The target was a methylated-DNA-[protein]-cysteine S-methyltransferase DNA binding domain-containing protein from Microbacteriaceae.

Target sequence: MDEDFIEGVHAVVEGVPPGHVIAYSQVAALIGSRSARGVGRVMRYYGSALPWWRVVRSDGVVPAERAARAAAHYDAEGTPYTVTANGLRLGRAAFTD

Starting antibody Fv, numbered sequentially along each chain: VH: QVQLQQSRAELARPGASVKMSCKASGYTFTDFAIQWVKQRPGQALEWIGYINPGRGESKNNQKFKDKATLTADKSSSTAYMQLSSLTSDDSAVYYCARMGLDKHYWGQGTTLTVSS VL: DIVLTQSPAILSVTPGDSVSLSCRASQSVLDLLHWYQQRSHESPRLLITYANKLASGIPSRFSGNGSGTDFTLNINSVETEDFGMYFCQQGLYHPKTFGGGTKLEIK

Backbone model:
């Protein structure tokens, strides 16, 4: 994995303010990449110390296995979400532009 | 040291409004929501909602939609709750809280008494 | 709204006894269930997060277990400072809801 890519992902994600989320594709775009999958890989392997709950799919879905931990973070930061059959959903109001 | 300092006890008449405060210190005020909770004597705690000071947005329990208005003032690091159209059912202790993952911080409570 | 039913309503015990308090949710709240203690005229105090994780500064005689709909708070060897009210709270669904409480009192 390219070191500059990893550092770029960390910088973008750490810059997401509390109460907001960003899509994997938006992170990629901000560092000059088209690789949302590469962002996901960085988050999986290097992202445990990052505010991982602030990086979500562009459709706003957070899968069930992370739902309880993400919900706790969202409630602490005041990030709006709803519970769905398959996890959580964050609406467009939660996203940074 | 994180602290939430609530305003003093209130005595009000039915039909009036009251605005109580929750002053936060010891952390970055805009990074965390302030939750509000109602407790009538001998009854369960009720979640009223939260204010997100960074976004300036609130989320209310539907039960309190027309009763409680939640706001925040960034410059004073203070959250406010206004209760309107008071009735005796509004007599309670009201808490503000910052709820985290492994630590919660609670204000000392503000007692509201509504009497005719 | 998610209803949390706590039982028993009152537990009368002697210091040194071990007790279990129950909280049942009307539907699954996963493991996002918290336990609080509230002494007379005090603010609530967080004891347990995520059903089974001890909060900062809480003595190890407190423990929790359960997931989904059935949850238990355990107090091993009750001390005199432990008397008071105990509430469960679910944090998954809006509105957040609390149980009606269990009063732990001296026999």
């Amino acid at each position: 994995m390219d070191e500059d890519f990893i550092e770029g992902v960390h910088a973008v994600v750490e810059g997401v303010p509390p109460g907001h989320v960003i899509a994997y594709s938006q992170v990629a775009a901000l560092i000059g990449s088209r690789s949302a999958r590469g962002v996901g890989r960085v988050m999986r392997y290097y992202g445990s110390a990052l505010p991982w709950w602030r990086v979500v799919r562009s459709d706003g879905v957070v899968p069930a296995e992370r739902a309880a931990r993400a919900a706790a973070h969202y409630d602490a930061e005041g990030t709006p979400y709803t519970v769905t059959a398959n996890g959580l959903r964050l609406g467009r109001a939660a996203f940074t532009d | 040291q994180v602290q939430l300092q609530q305003s003093r006890a209130e005595l009000a008449r039915p039909g009036a409004s009251v605005k109580m405060s929750c002053k936060a210190s010891g952390y970055t005020f805009t990074d965390f929501a302030i939750q509000w909770v109602k407790q009538r004597p001998g009854q369960a705690l009720e979640w009223i909602g939260y204010i997100n000071p960074g976004r300036g947005e609130s989320k209310n329990n539907q039960k309190f939609k027309d009763k409680a208005t939640l706001t925040a003032d960034k410059s004073s690091s203070t959250a406010y709750m206004q209760l309107s159209s008071l009735t005796s059912d509004d007599s309670a202790v009201y808490y503000c809280a910052r709820m985290g993952l492994d630590k919660h911080y609670w204000g000392q409570g503000t007692t509201l008494t509504v009497s005719s | 709204d998610i209803v949390l039913t706590q039982s028993p309503a009152i537990l009368s015990v002697t210091p040194g006894d071990s007790v279990s308090l129950s909280c049942r949710a009307s539907q699954s709240v996963l493991d996002l269930l918290h336990w609080y203690q509230q002494r007379s005229h005090e603010s609530p105090r967080l004891l347990i997060t995520y059903a089974n994780k001890l909060a900062s500064g809480i003595p190890s005689r407190f423990s929790g277990n359960g997931s989904g709909t059935d949850f238990t708070l355990n107090i091993n060897s009750v001390e005199t400072e432990d008397f008071g009210m105990y509430f469960c709270q679910q944090g998954l669904y809006h509105p957040k809801t609390f149980g009606g409480g269990t009063k732990l009192e001296i026999k």

All structures and outcomes here were computed by structure prediction, not measured, and real binding may differ.

The first mutant combined heavy-chain L101F with light-chain L32R. Heavy-chain Leu101 had rested against target Ala72 and His73, and light-chain Leu32 against target Ala68. The pair came out far behind in the prediction, and the starting design remained the current lead. The mutant could not be placed reliably on the target. Both replacements were bulkier and may have crowded this helix, and the arginine brought positive charge near target Arg69, but neither mutation could be singled out.

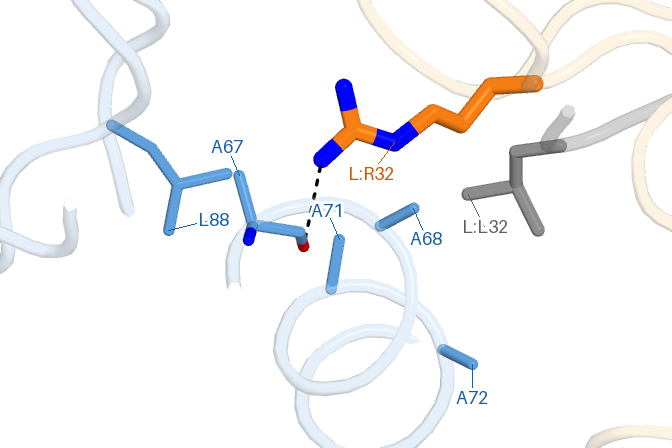
Light-chain L32R near target Ala67, Ala68, Ala71, Ala72 and Leu88, with the old side chain in gray, the new one in orange and target residues in blue. Throughout, dashed lines are the polar contacts of just the one model drawn; the description keeps to bonds found in a majority of the models.

Light-chain L92Y replaced a CDR-L3 leucine that touched target Val83 and hydrogen-bonded through its backbone to target Tyr81. The modelled interaction was essentially unchanged, and the leucine was kept. The tyrosine spread across target Ala67, Ala71, Val83 and Leu88 but lacked the backbone bond, so the wider nonpolar contact may only have offset that loss.

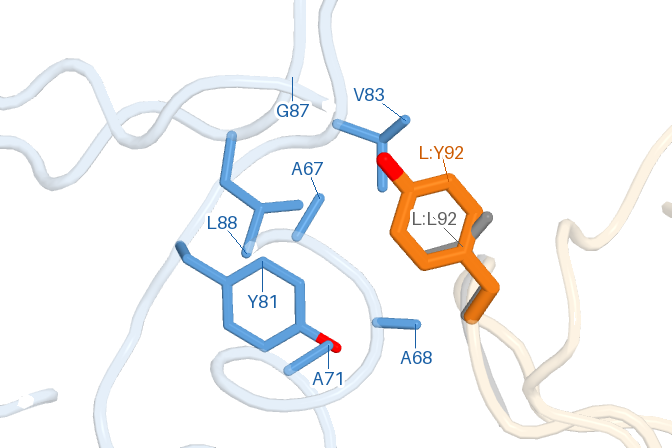
Light-chain L92Y among target Ala67, Ala68, Ala71, Tyr81, Val83, Gly87 and Leu88.

Heavy-chain A33D and Y50F were tried together. Ala33, in CDR-H1, had shared a backbone-to-backbone hydrogen bond with target Ala76, while Tyr50, in CDR-H2, lay against target Gly78 and bonded to its backbone. This was a much poorer predicted binder and was dropped. No trustworthy pose emerged. An aspartate pressed near backbone carbonyls and the acidic target residues Asp75 and Glu77 would plausibly be costly, although the missing tyrosine hydroxyl could also have contributed.

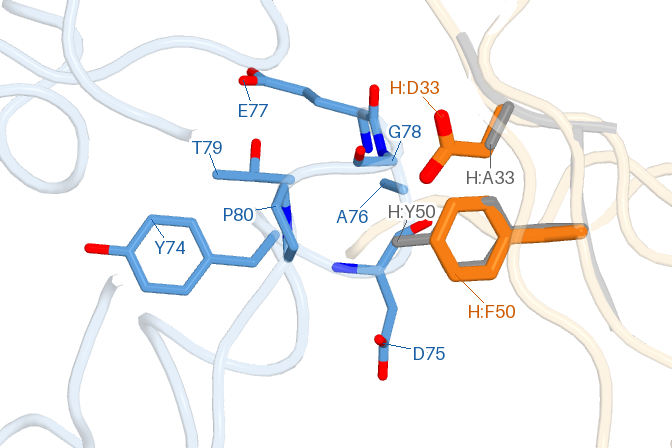
Heavy-chain A33D and Y50F, laid onto the earlier design's pose, beside target Tyr74 through Pro80.

Heavy-chain Y50F, which removed the hydroxyl from the ring on target Gly78, was then paired with light-chain L30F, at a leucine touching target Ala68. The modelled interaction got weaker, and neither mutation was adopted. Heavy-chain Phe50 still covered target Gly78 without the hydrogen bond, and light-chain Phe30 met target Ala67 instead of Ala68. Either change could explain the decline. The milder result suggested that A33D had been important in the previous mutant's larger drop.

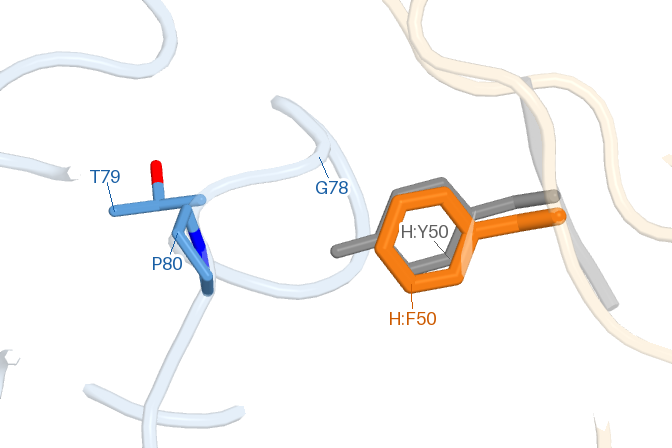
Heavy-chain Y50F beside target Gly78, Thr79 and Pro80.

Light-chain L92I put an isomer in place of the leucine that contacted target Val83 and Tyr81. It fell behind the current lead in the prediction and was set aside. The isoleucine only grazed the nonpolar patch around target Val83 and Leu88, and the backbone bond to target Tyr81 was gone. Branching next to the backbone probably fitted less well, and unlike tyrosine it offered no extra packing in return.

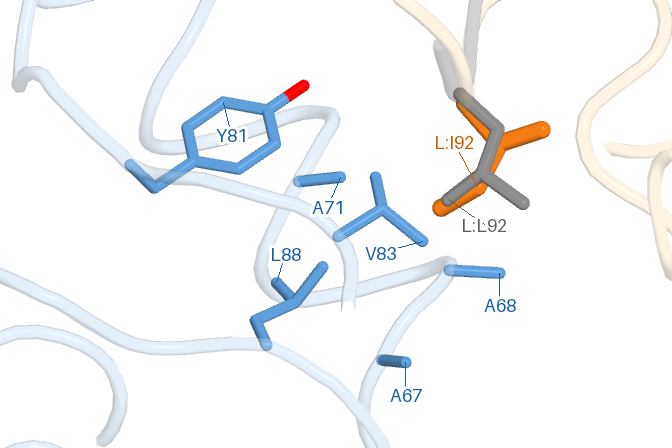
Light-chain L92I with target Ala67, Ala68, Ala71, Tyr81, Val83 and Leu88.

Another mutant carried heavy-chain R55K and light-chain Y50W. Heavy-chain Arg55 had lain against target His20, hydrogen-bonding to it and to the backbones of target Gly19 and Ala93. Light-chain Tyr50 had covered target Arg69 and Ala72. The modelled interaction got stronger, and this mutant became the current lead. The lysine kept the packing on target His20 and the bond to Ala93, while the tryptophan extended its coverage to target Ala68. Heavy-chain Phe32 and Leu101 also gained contact with target Ala76. A broader ring plausibly suited the alanine-rich helix, but the two mutations were never tested separately.

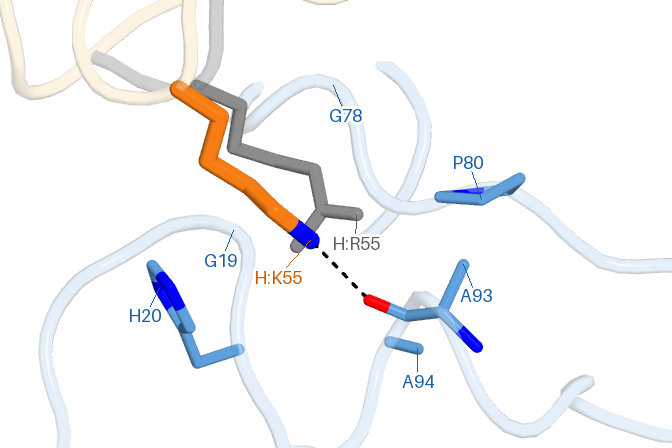
Heavy-chain R55K with target Gly19, His20, Gly78, Pro80, Ala93 and Ala94.

Heavy-chain M99F changed a CDR-H3 methionine that only brushed target Asp75 and Ala76. It came out ahead in the prediction and was carried forward. The phenylalanine itself hardly reached target Ala76, but nearby heavy-chain Leu101 traded its contact with that residue for one with target Ala72. Direct contacts did not explain the gain, which may have come from the ring supporting the loop's shape.

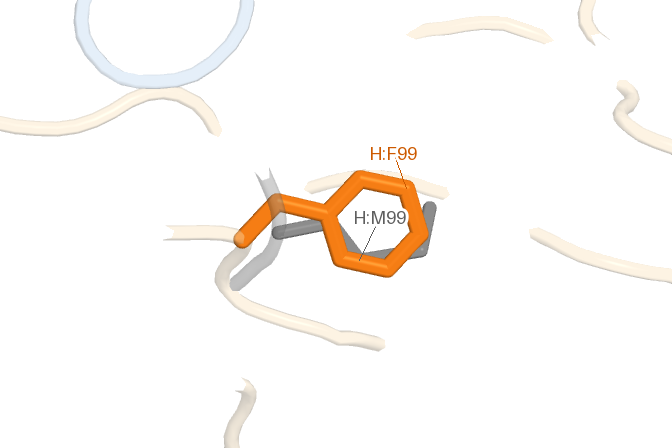
Heavy-chain M99F, with no target residue close enough to be drawn.

Heavy-chain A33L enlarged the alanine whose backbone bonded to target Ala76. The result was a far poorer predicted binder, so the alanine stayed. The antibody adopted a different pose, with the leucine against target Asp4 and Glu7 and its backbone bonded to Asp4. The original site probably had too little room for a larger side chain.

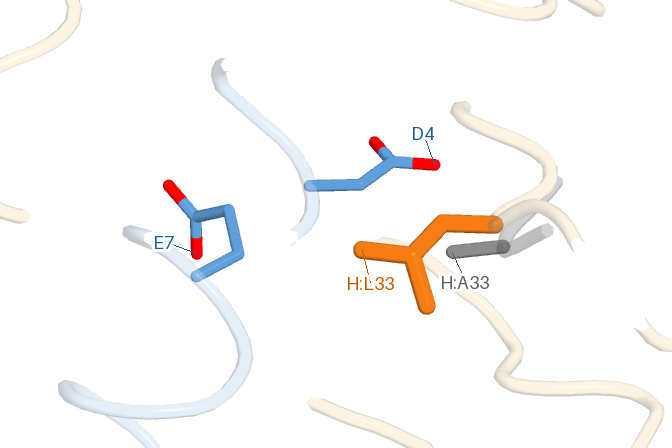
Heavy-chain A33L near target Asp4 and Glu7, with the old binder laid onto the new pose.

Heavy-chain L101Q made a polar residue of the leucine resting on target Ala72 and His73. The prediction put it level with the current lead, which was retained. The glutamine lay against target His73 and hydrogen-bonded to it, but no longer packed against Ala72. The position evidently tolerated an amide, with the new bond perhaps balancing the lost nonpolar contact.

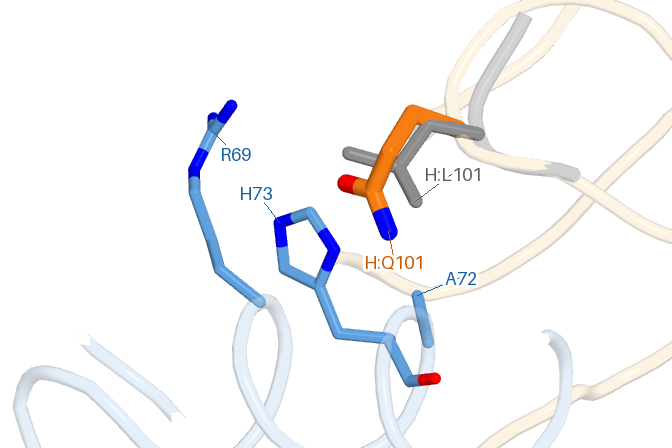
Heavy-chain L101Q near target Arg69, Ala72 and His73.

Heavy-chain G100A was combined with light-chain L32H. The glycine had sat at the fringe of target Ala76, and the leucine now lay across target Ala68 and Ala72. This mutant dropped far behind in the prediction and was discarded. Its position on the target was left uncertain. The added methyl may have strained CDR-H3, or the polar histidine may have matched the two alanines poorly. As with L32R, the accompanying mutation prevented a firm conclusion about light-chain Leu32.

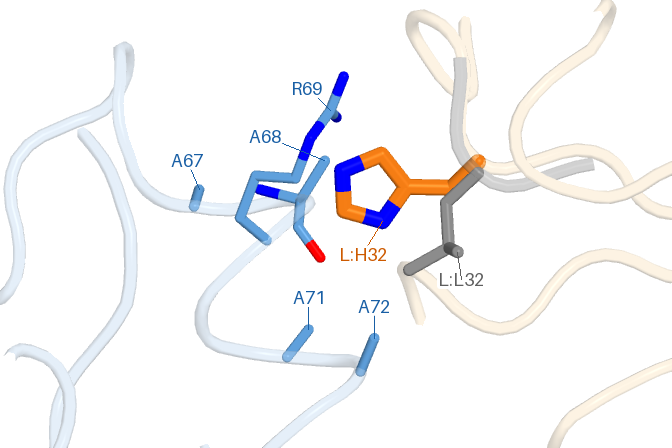
Light-chain L32H, laid onto the earlier design's pose, near target Ala67, Ala68, Arg69, Ala71 and Ala72.

Heavy-chain D31G removed a CDR-H1 side chain that leaned on target Pro18. The modelled interaction weakened, and the aspartate was kept. Glycine made only glancing contact with target Pro18, Ala76 and Glu77. Lost packing was the likely cause, possibly along with a looser loop.

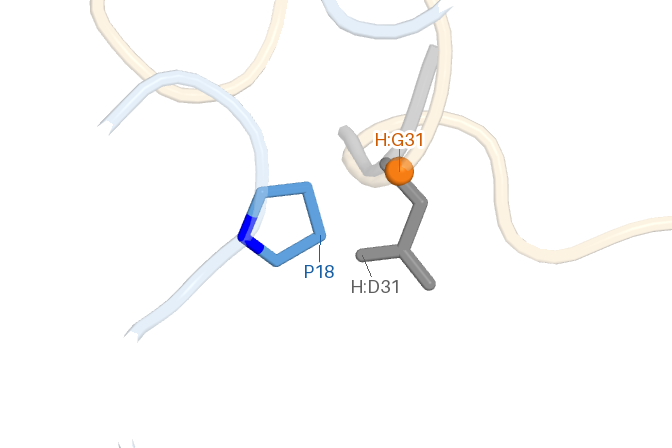
Heavy-chain D31G beside target Pro18.

Heavy-chain L101P placed a proline in CDR-H3, where the leucine contacted target Ala72 and His73. This was a better predicted binder and took over as the current lead, keeping the three mutations already adopted. The proline packed against target His73 alone, so added contact did not account for the gain. Its ring restricts the backbone and may have held the loop in a shape suited to the helix.

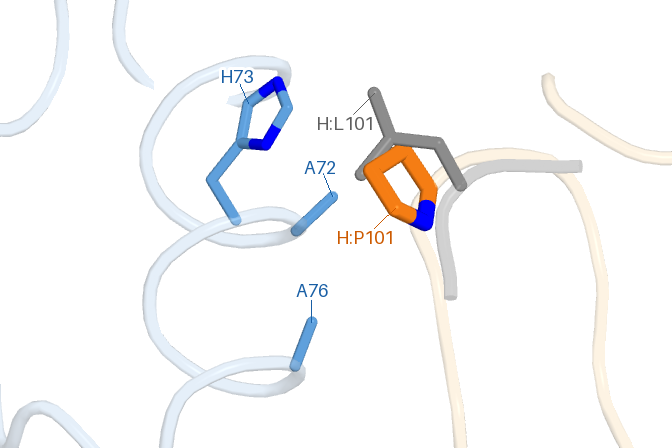
Heavy-chain L101P with target Ala72, His73 and Ala76.

Heavy-chain D31N exchanged the aspartate on target Pro18 for its neutral counterpart. Predicted binding stayed about the same, and the mutation was not taken up. Asparagine preserved the contact with target Pro18. Taken with the glycine result, this suggested that having a side chain of this size mattered more than its charge.

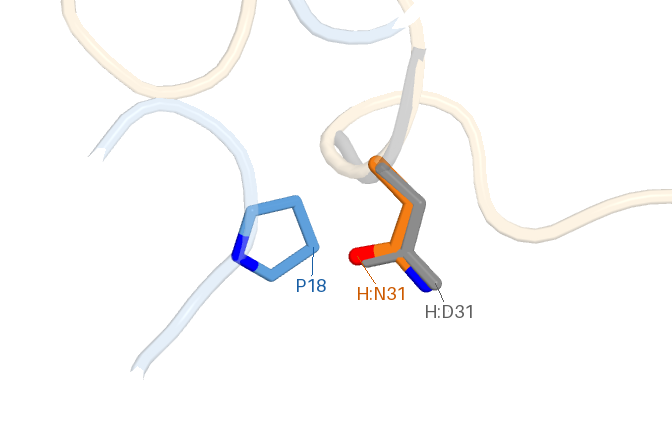
Heavy-chain D31N next to target Pro18.

Heavy-chain D31P put a proline at the same aspartate facing target Pro18. The modelled interaction became much weaker, leaving the current lead in place. The proline still touched target Pro18, but heavy-chain Phe32 lost its packing on target Ala76, and light-chain Leu32 lost target Ala72. The constrained backbone probably distorted CDR-H1 and shifted how the antibody sat.

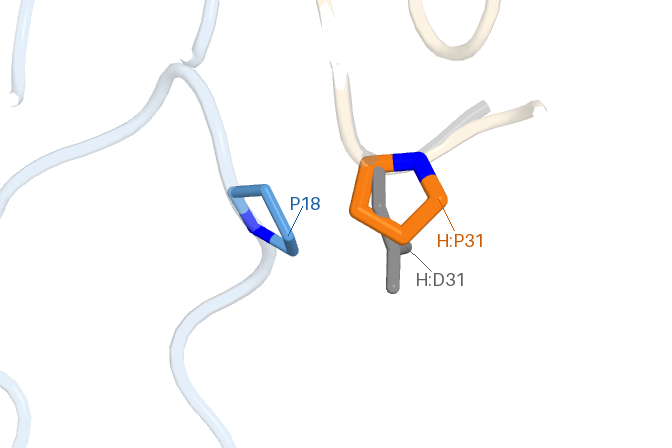
Heavy-chain D31P and target Pro18.

Heavy-chain A33L, at the alanine bonded to target Ala76, was also tried with light-chain L30I, at the leucine on target Ala68. The combination came out far behind in the prediction and was not kept. Both original contacts survived, and the new leucine also pressed against target Asp75 and Gly78. However, heavy-chain Gln35 and Asn52 lost their hydrogen bonds to the backbones of target Asp75 and Glu77, respectively, and heavy-chain Tyr50 lost its packing on target Gly78. The leucine probably wedged the surfaces apart, consistent with its result alone, although L30I was not isolated.

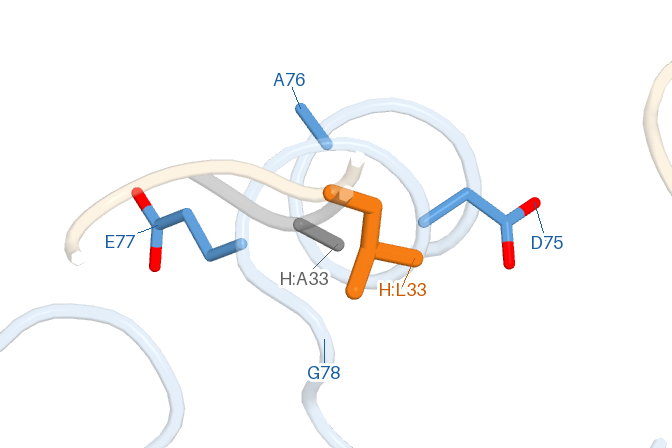
Heavy-chain A33L with target Asp75, Ala76, Glu77 and Gly78.

The best design overall carried heavy-chain R55K, M99F and L101P and light-chain Y50W. It was a far better predicted binder than the starting antibody, with a confidently modelled interface.

Final sequence: VH: QVQLQQSRAELARPGASVKMSCKASGYTFTDFAIQWVKQRPGQALEWIGYINPGKGESKNNQKFKDKATLTADKSSSTAYMQLSSLTSDDSAVYYCARFGPDKHYWGQGTTLTVSS VL: DIVLTQSPAILSVTPGDSVSLSCRASQSVLDLLHWYQQRSHESPRLLITWANKLASGIPSRFSGNGSGTDFTLNINSVETEDFGMYFCQQGLYHPKTFGGGTKLEIK

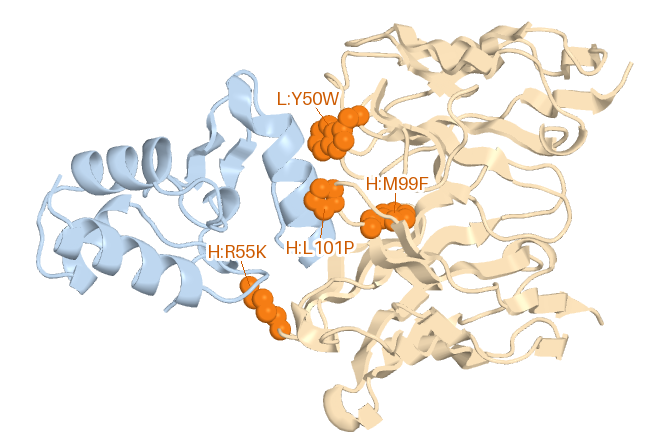
The whole final complex, with the target in pale blue, the binder in pale orange and side chains that differ from the start as orange spheres.

The predictions favored a close fit to the target backbone from Asp75 to Gly78, with a small residue at heavy-chain Ala33, hydrogen-bonding amides at Gln35 and Asn52, and the ring of Tyr50 over target Gly78. Target Asp75 also paired with light-chain Lys96 and His94, and target Arg69 with light-chain Asp31. The alanine-rich target helix suited nonpolar cover from light-chain Leu30, Leu32 and Trp50, while target Tyr81 and Val83 suited leucine, or equally tyrosine, at light-chain position 92.

Elsewhere on the heavy chain, the predictions favored Phe99 and Pro101 in CDR-H3, aspartate or asparagine at position 31 against target Pro18, and Lys55 at target His20, though the lysine was only tested alongside light-chain Trp50. They argued against a larger residue at heavy-chain position 33, glycine or proline at heavy-chain position 31, and isoleucine at light-chain position 92. Less certainly, they also disfavored charged or polar replacements for light-chain Leu32.